The starting design is a 64-residue minibinder that lays its third strand alongside a strand of the target, a beta-lactamase-inhibitor-like, PepSY-like protein from Flavobacteriaceae, and rests its helix across the target's sheet. All structures and binding effects described here are computed, and none has been tested by experiment.

Target sequence: MKNFIIGLLVLGLTNLSVAQNKSLSQSELLPEVTIVPRNLTYISKVVDDNAPLKVKKLERTVARYDVTEHPDFELEDIQAFEVIFQESNARVIATYDEAGKILKSFEKFKNIALPKNIVKQIMMKYPGWHFESDTYLVRYFQGKEAKKYYTVKLLKDDNRIKLKIDPSGRIL

Starting binder: EREVYDITDDDGNSVRLLYYPYFDEDDGIEIYLYIFPKPDGDDDGVSAFVSALQSAIEESVENF

Co-folded model of the target and the binder:
Amino acid sequence: MKNFIIGLLVLGLTNLSVAQNKSLSQSELLPEVTIVPRNLTYISKVVDDNAPLKVKKLERTVARYDVTEHPDFELEDIQAFEVIFQESNARVIATYDEAGKILKSFEKFKNIALPKNIVKQIMMKYPGWHFESDTYLVRYFQGKEAKKYYTVKLLKDDNRIKLKIDPSGRIL
Amino acid sequence: EREVYDITDDDGNSVRLLYYPYFDEDDGIEIYLYIFPKPDGDDDGVSAFVSALQSAIEESVENF
């Protein structure tokens, strides 16, 4: 898909670069910090108690990620940090401001264990259907409630349907 | 390893992009950090170019 290739194409565009800097020295001047979760609002808005532990673990990693610790360059006025966190069945992109506060995120988790409340609601309305696959999506913008939903594919005989379900179990 | 790229579109707008890919062995997570410094000046063409690059990176997640 060209979006993964675009990430690689941005690297490939280095053939057009007139400047390339690699420095390790100035990142070592980063201050020692007291452990204070800077993104408690992100956590409070995006974490769903009923989501699987793997989902919550990645969301906590995103919230604790310190954009200033990894760059080995002189700090400039920063417009944005864009960070992709990738696992085999999950991908999250988060936008951080210059202070490391999350401005927005988009999260996609494939084939996770559906929360029991969601399984129950589906089985009540679609008895005899089998679960084929699911995707959990979260979209967060600072100052707004997070949008969260599951898409679930069901199979019965040769028929397939796709459902959109909110975290409370309501089929949308 | 960090890398610094100066990227120019067909209209002559230039954007500096700082890129830090790495693997977090403790969590088994690939991390791709993209840093956009503020461009010099208030050029609408440069701002649009930055937004296009950010949108392209975001599309990689939507199409995952």
């Amino acid at each position: 898909m060209k979006n993964f290739i675009i990430g690689l194409l941005v690297l490939g565009l280095t053939n057009l670069s007139v400047a390339q800097n690699k420095s390790l020295s100035q990142s070592e001047l980063l201050p020692e910090v007291t452990i204070v979760p800077r993104n408690l609002t992100y956590i409070s808005k995006v974490v769903d108690d009923n989501a699987p532990l793997k989902v919550k673990k990645l969301e906590r990693t995103v919230a604790r990620y310190d954009v200033t610790e990894h760059p080995d360059f002189e700090l400039e006025d920063i417009q944005a940090f864009e960070v992709i966190f990738q696992e085999s069945n999950a991908r999250v992109i988060a936008t951080y401001d210059e202070a490391g506060k999350i401005l927005k995120s988009f999260e996609k988790f494939k084939n996770i264990a559906l929360p029991k409340n969601i399984v129950k609601q589906i089985m009540m309305k679609y008895p005899g259907w089998h679960f084929e696959s699911d995707t959990y999506l979260v979209r967060y913008f600072q100052g707004k409630e997070a949008k969260k939903y599951y898409t679930v594919k069901l199979l019965k005989d040769d028929n397939r349907i796709k459902l959109k379900i909110d975290p409370s179990g309501r089929i949308l | 390893e960090r890398e610094v790229y100066d990227i120019t579109d067909d209209d002559g707008n230039s954007v500096r992009l700082l890129y830090y890919p790495y693997f977090d062995e403790d969590d088994g997570i690939e991390i791709y950090l993209y840093i956009f410094p503020k461009p010099d000046g208030d050029d609408d063409g440069v701002s649009a170019f930055v937004s296009a690059l950010q949108s392209a990176i975001e599309e990689s997640v939507e199409n995952f």

Binder residues 30 to 38 pair through backbone hydrogen bonds with the target stretch from Asp77 to Gln86. The binder's Ile57 and Val61 lie against target Ile93, and its terminal Phe64 sits beside target Arg91. Below, target residues are labelled as such, and all others belong to the binder.

Trial 1 makes Tyr5Asn + Phe64Ile. Tyr5 grazes target Leu11, while Phe64 nestles among target Asn89, Ala90, Arg91, Lys108 and Lys110. Predicted affinity is much lower. Neither new residue holds a steady contact. Losing the ring's broad fit is the likely cost, though Asn5 may contribute.

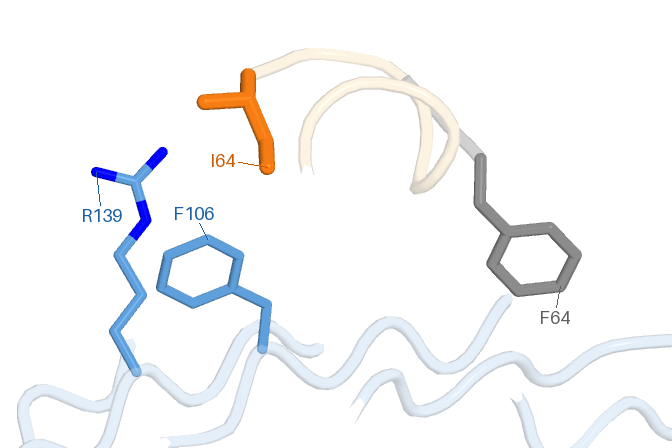
Phe64Ile near target Phe106 and Arg139, with the old binder overlaid on the new pose (old side chain gray, new orange, target residues blue). Throughout, dashed lines are the polar contacts of just the one model drawn; the description keeps to bonds found in a majority of the models.

Trial 2 brings Asp6Glu + Tyr19Phe. Asp6 has no lasting target contact, and Tyr19 brushes target Leu11. Predicted affinity is essentially unchanged. Phe19 meets target Gly12 and Glu6 stays free, so these conservative replacements appear peripheral.

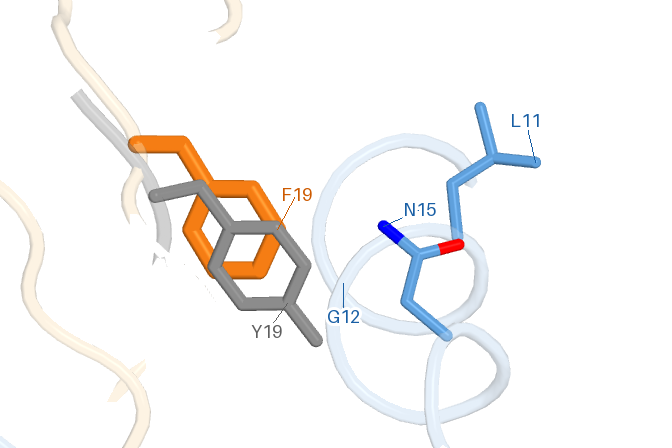
Tyr19Phe beside target Leu11, Gly12 and Asn15.

Trial 3 combines Arg16Glu + Ile57Ala + Phe64Leu. Arg16 skims target Glu76, Ile57 covers target Ile84 and Ile93, and Phe64 fills its niche by target Arg91. The predicted affinity is far lower. The binder shifts, Ala57 hardly reaches target Ile93, and Leu64 misses target Asn89. Smaller side chains probably bury too little surface.

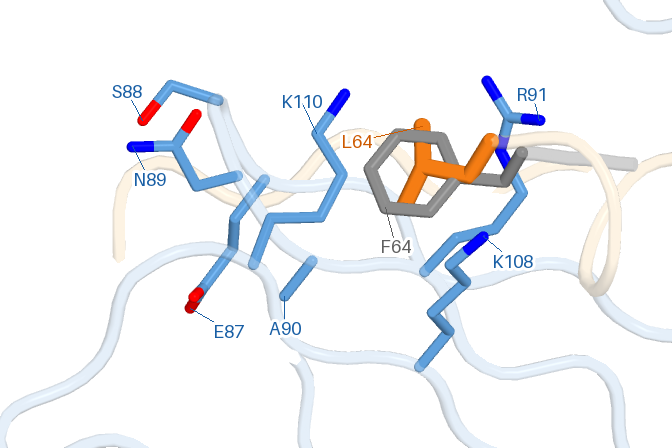
Phe64Leu with target Asn89, Ala90, Arg91, Lys108 and Lys110.

Trial 4 applies Val4Ala + Arg16His + Val61Phe. Val4 is free of the target, Arg16 grazes target Glu76, and Val61 touches target Arg91, Ile93 and Phe106. Predicted affinity stays level. Phe61 also reaches target Glu107 and Lys108, but the pose shifts and hydrogen bonds are lost elsewhere, perhaps cancelling the gain.

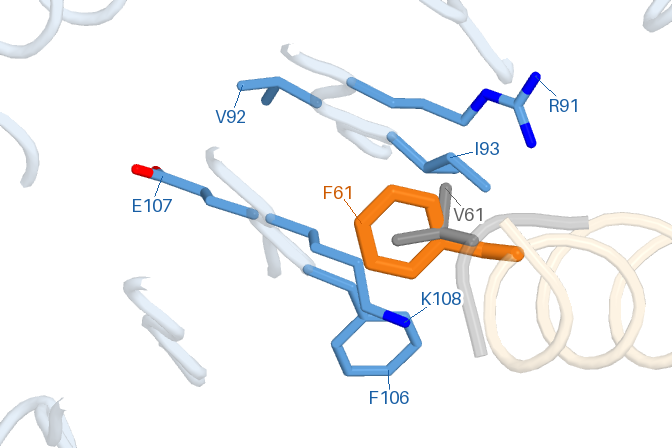
Val61Phe among target Arg91, Ile93, Phe106, Glu107 and Lys108.

Trial 5 makes Arg16Val + Phe36Leu. Arg16 lies just within reach of target Glu76; Phe36 leans on target Glu82 and bonds through its backbone to target Gln79 and Ala80. Predicted affinity is higher, and this variant replaces the start as the working design. Leu36 keeps the same partners, Val16 has none, and small gains and losses elsewhere leave the improvement unexplained.

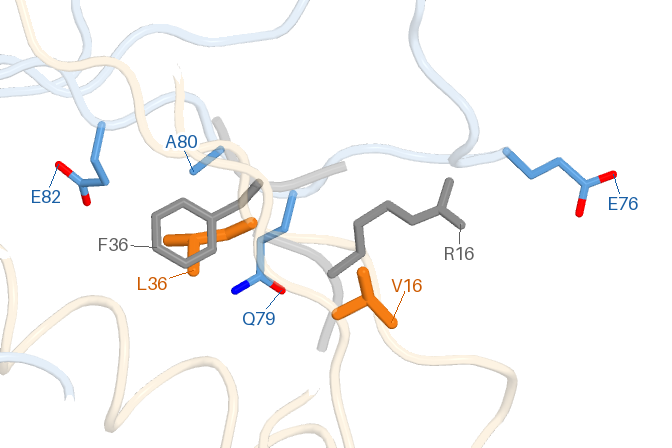
Phe36Leu and Arg16Val with target Glu76, Gln79, Ala80 and Glu82.

Trial 6 introduces Tyr22Trp + Phe49Tyr + Ser60Pro. Tyr22 brushes target Gln20, Phe49 has no steady partner, and Ser60 lightly touches target Leu13, Ile84 and Arg91. Predicted affinity is much lower, and the binder cannot be placed reliably. Proline lacks the amide hydrogen a helix needs, so Pro60 plausibly distorts the segment carrying Val61 and Phe64.

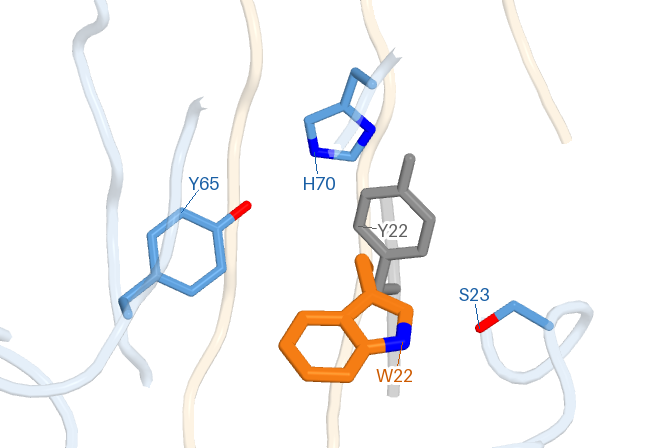
Tyr22Trp, overlaid on the earlier pose, near target Ser23, Tyr65 and His70.

Trial 7 pairs Tyr32Phe + Lys38Ile. Tyr32 contacts target Leu16, Ile84 and Gln86, and Lys38 contacts target Asp77 and Gln79. The result is a far lower predicted affinity. Phe32 loses the backbone bond to target Ile84, and Ile38 the one to target Asp77, suggesting that the strand pairing has loosened.

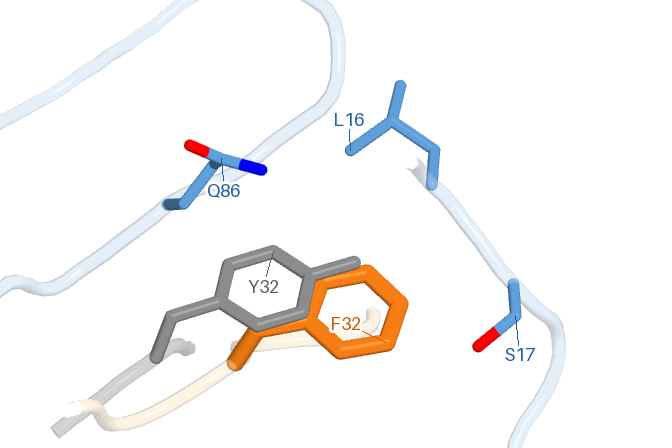
Tyr32Phe near target Leu16, Ser17 and Gln86, with the old binder overlaid on the new pose.

Trial 8 makes Phe23Arg + Gln54Glu + Glu62Leu. Phe23 grazes target Gln20 and Asn21, Gln54 hydrogen-bonds to target Glu82, and Glu62 forms a salt bridge with target Arg139. Predicted affinity is sharply lower. Glu54 gains a bridge to target Lys104 but puts negative charge beside target Glu82, while Leu62 gives up its bridge. Both the repulsion and the lost pairing probably hurt.

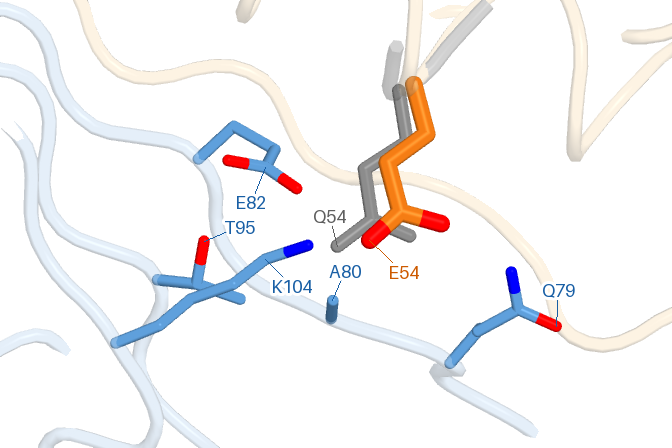
Gln54Glu with target Glu82, Thr95 and Lys104.

Trial 9 brings Ile31Lys + Glu62Leu. Ile31 rests against target Tyr65 and Phe85, and Glu62 engages target Phe106, Lys108 and Arg139. Predicted affinity is again much lower. Lys31 keeps its aromatic neighbors, likely at the cost of partly burying a charge, and Leu62 retains only target Phe106. Either could be responsible.

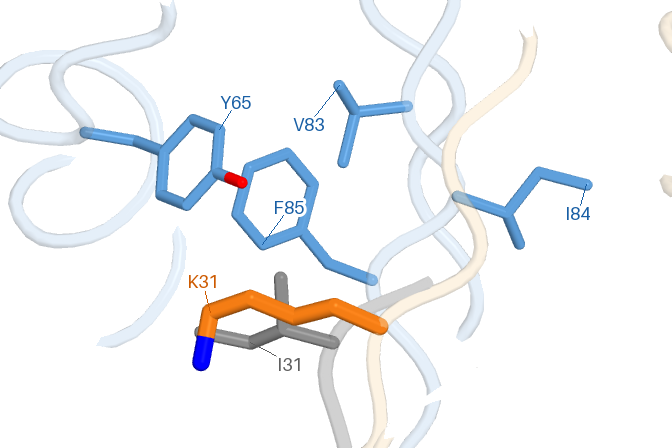
Ile31Lys beside target Tyr65 and Phe85.

Trial 10 applies Tyr34Phe + Pro37Ile. Tyr34 touches target Leu13 and pairs with the backbone of target Glu82, while Pro37 skims target Asp77 and Gln79. Predicted affinity is lower. Phe34 settles on target Glu82 and Ile84, and Ile37 on target Leu75, Asp77 and Ile78. These added contacts do not explain the decline, although Lys38 no longer lies against target Asp77.

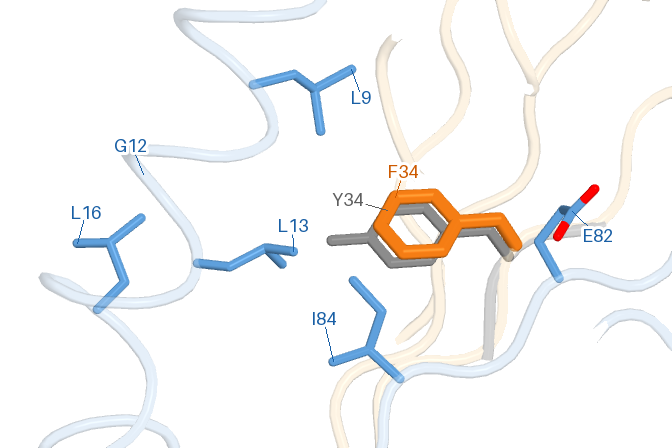
Tyr34Phe among target Leu13, Glu82 and Ile84.

Trial 11 introduces Leu36Trp + Ile57Arg, where Leu36 leans on target Glu82 and Ile57 on target Ile84. Predicted affinity comes out far lower. Trp36 hydrogen-bonds to target Glu82 and Arg57 forms a salt bridge with it, while Gln54 loses its bond there. Extra bulk, and a charge against target Ile84 and Ile93, may outweigh the new polar contacts.

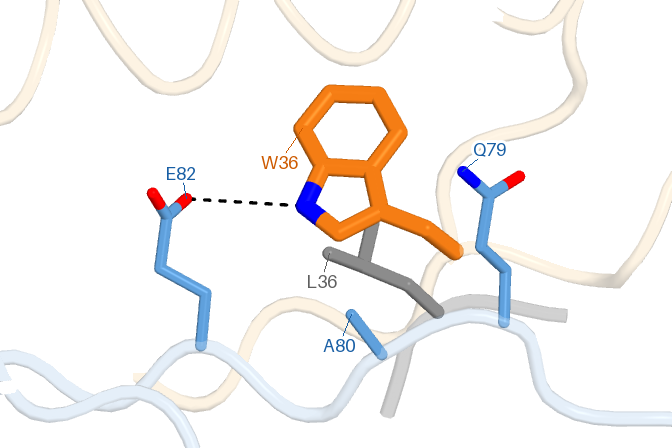
Leu36Trp with target Gln79, Ala80 and Glu82.

Trial 12 makes Leu17Trp + Phe64Leu. Leu17 brushes target Leu9, and Phe64 occupies its niche with a backbone bond to target Lys108. Predicted affinity is much lower. The pose shifts, Trp17 meets target Phe73, and Leu64 loses both that bond and target Asn89. The recurring loss without Phe64 suggests that its ring matters, though it is never replaced alone.

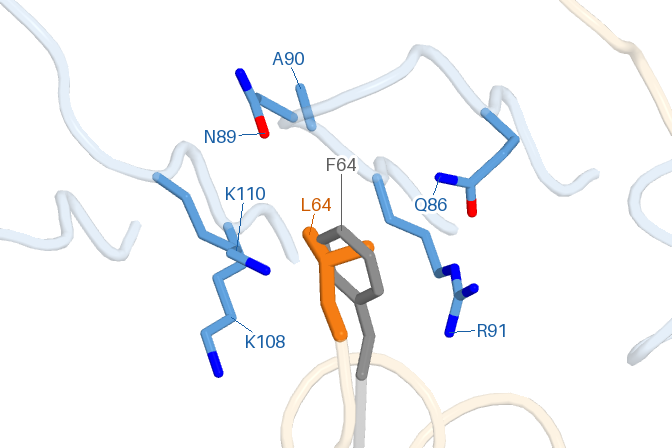
Phe64Leu among target Asn89, Ala90, Arg91, Lys108 and Lys110.

Trial 13 pairs Glu30Ile + Leu53Met. Glu30 bonds to target Gln86 through both backbone and side chain, and Leu53 grazes target Ile5 and Leu9. The predicted affinity is far lower. Met53 contacts target Leu9, Ile30 keeps only the backbone bond, and Asp27 loses a salt bridge to target Lys57. The side-chain bond also disappears in trials 2 and 4 without penalty, so its loss alone seems an insufficient explanation.

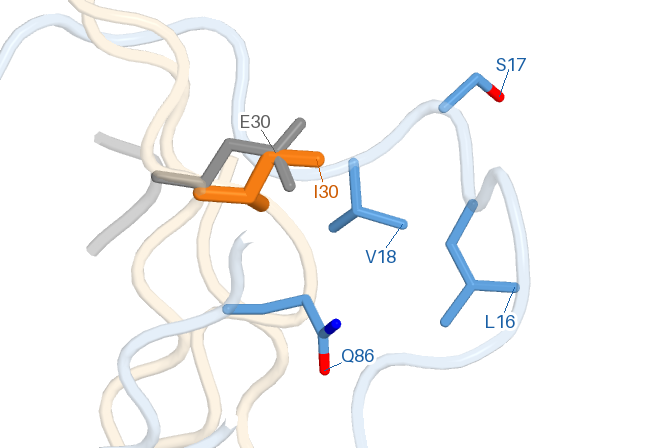
Glu30Ile near target Leu16, Val18 and Gln86.

Trial 14 combines Leu17Val + Tyr32Phe + Lys38Met. Leu17 skims target Leu9, while Tyr32 and Lys38 pair with target Ile84 and Asp77, respectively. Predicted affinity is much lower. Both backbone bonds survive this time, and the contacts offer little explanation. Removing a positive charge near target Asp77, as in trial 7, is one possibility.

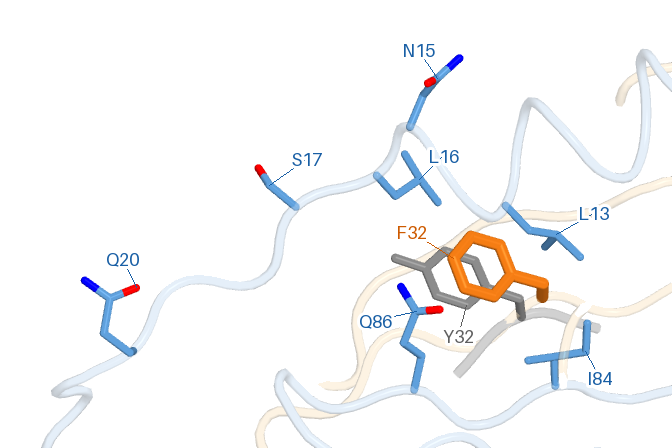
Tyr32Phe with target Leu13, Leu16, Ile84 and Gln86.

Trial 15 brings Glu30Thr + Pro37Ile + Ile57Leu. Glu30 bonds to target Gln86, Pro37 grazes target Asp77 and Gln79, and Ile57 covers target Ile84. A lower predicted affinity follows. Thr30 loses the side-chain bond, and Leu57 trades target Ile84 for target Leu9, Glu82 and Ile93. Ile37 again takes the place of Lys38 against target Asp77, a possible cost shared with trial 10.

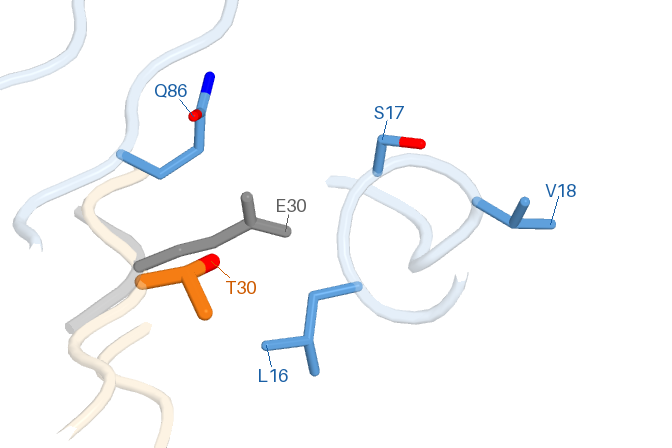
Glu30Thr beside target Leu16, Val18 and Gln86.

Trial 16 makes Tyr19Lys + Tyr22Glu + Tyr34Phe. Tyr19 and Tyr22 brush target Gly12 and Gln20, respectively, and Tyr34 lies on target Leu13. Predicted affinity is higher, and all three replacements enter the working design. In a shifted pose, Phe34 covers target Glu82 and Ile84, Phe23 gains target Tyr65, and Ile35 gains target Leu75; Lys19 and Glu22 have no steady partners. Closer seating along the strand may be the reason, but no single replacement can be credited.

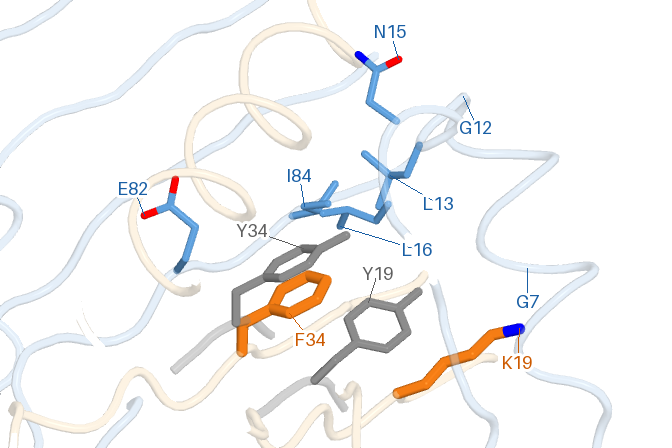
Tyr34Phe and Tyr19Lys with target Gly12, Leu13, Glu82 and Ile84.

Trial 17 applies Phe23Tyr + Ala52Ser. Phe23 touches target Tyr65, whereas Ala52 has no lasting contact. Predicted affinity hardly moves. Neither new residue engages the target steadily, so that aromatic contact appears dispensable.

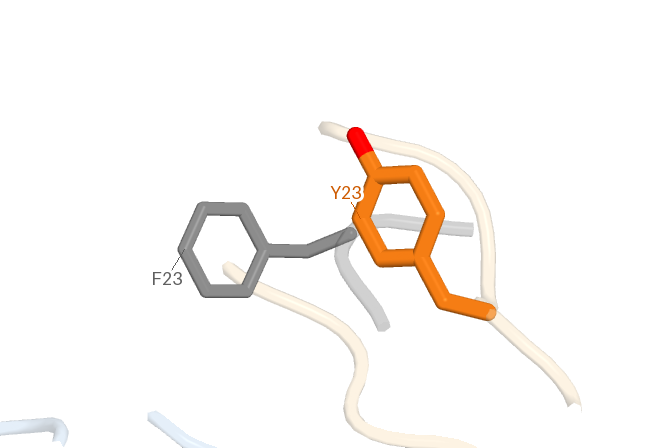
Phe23Tyr, with the old binder overlaid on the new pose and no target residue near enough to draw.

Trial 18 introduces Asp27Glu + Ser60His. Asp27 lies against target Lys57 in a salt bridge, and the Ser60 backbone bonds to target Arg91. Predicted affinity is lower. Glu27 keeps the bridge and His60 bonds to target Arg91, but the binder shifts, parting Ile35 from target Leu75 and breaking the Pro37 bond to target Gln79. The larger side chains may unsettle the strand.

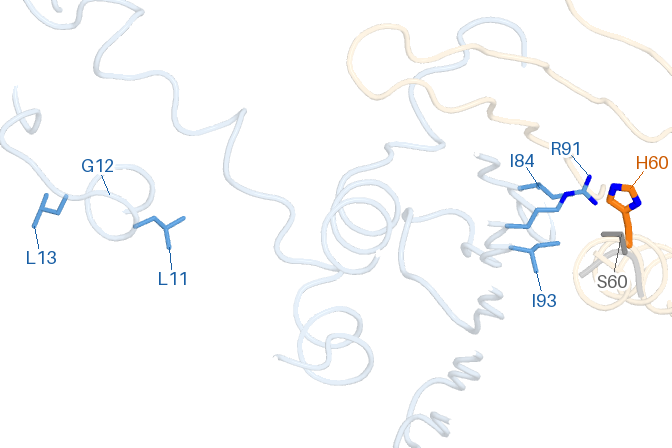
Ser60His near target Leu13, Ile84, Arg91 and Ile93.

Trial 19 pairs Tyr32Val + Pro37Asn. Tyr32 rests on target Ile84, and the Pro37 backbone bonds to target Gln79. Predicted affinity is about the same. The pose shifts, yet Val32 keeps its backbone bond to target Ile84, Asn37 bonds to the backbone of target Ile78, and Tyr20 gains target His70 and Asp72. Strand pairing seems to matter more than the ring at position 32.

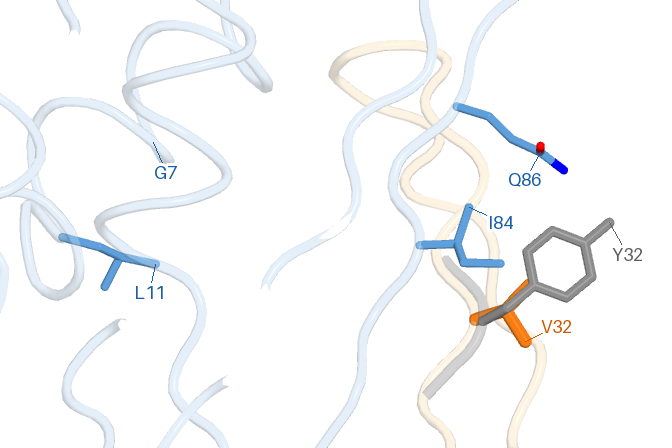
Tyr32Val with target Leu11, Ile84 and Gln86.

The best design overall comes from trial 16 and carries Arg16Val + Tyr19Lys + Tyr22Glu + Tyr34Phe + Phe36Leu. Its predicted affinity is far higher than that of the start, and its interface is modelled with confidence.

Final binder: EREVYDITDDDGNSVVLLKYPEFDEDDGIEIYLFILPKPDGDDDGVSAFVSALQSAIEESVENF

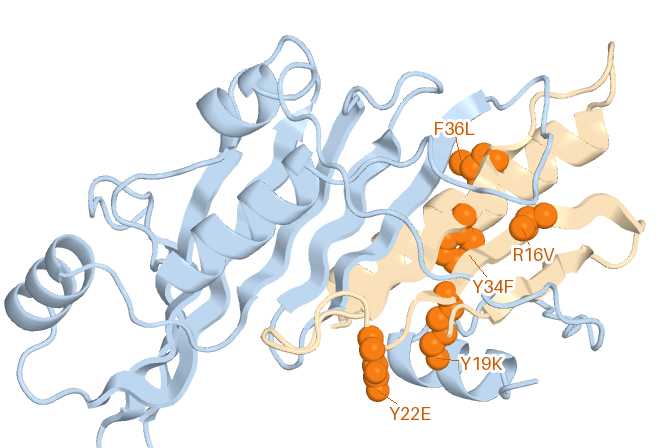
The final complex, with the target pale blue, the binder pale orange and the replaced side chains as orange spheres.

Against this target, the predictions favor a binder that extends the sheet through backbone bonds at positions 30, 32, 34, 36 and 38. Between these, hydrophobic Ile31, Leu33 and Ile35 cover target Tyr65, Phe85, Phe81 and Ile78, while Phe34 and Leu36 suit the opposite face. The favored helix offers nonpolar residues at 57 and 61 to target Ile84, Ile93 and Phe106, presents an acid at 58 or 62 to target Arg139, and leads into an aromatic ring at 64. Glu30 and Lys38 are worth keeping, whereas positions 19, 23 and 32 allow some variation.

Because the replacements come in groups, the warnings are inferences. The predictions disfavor charge at 31 or 57, an acid at 54 facing target Glu82, isoleucine at 37, proline or histidine at 60, leucine at 62, and an aliphatic substitute for Phe64.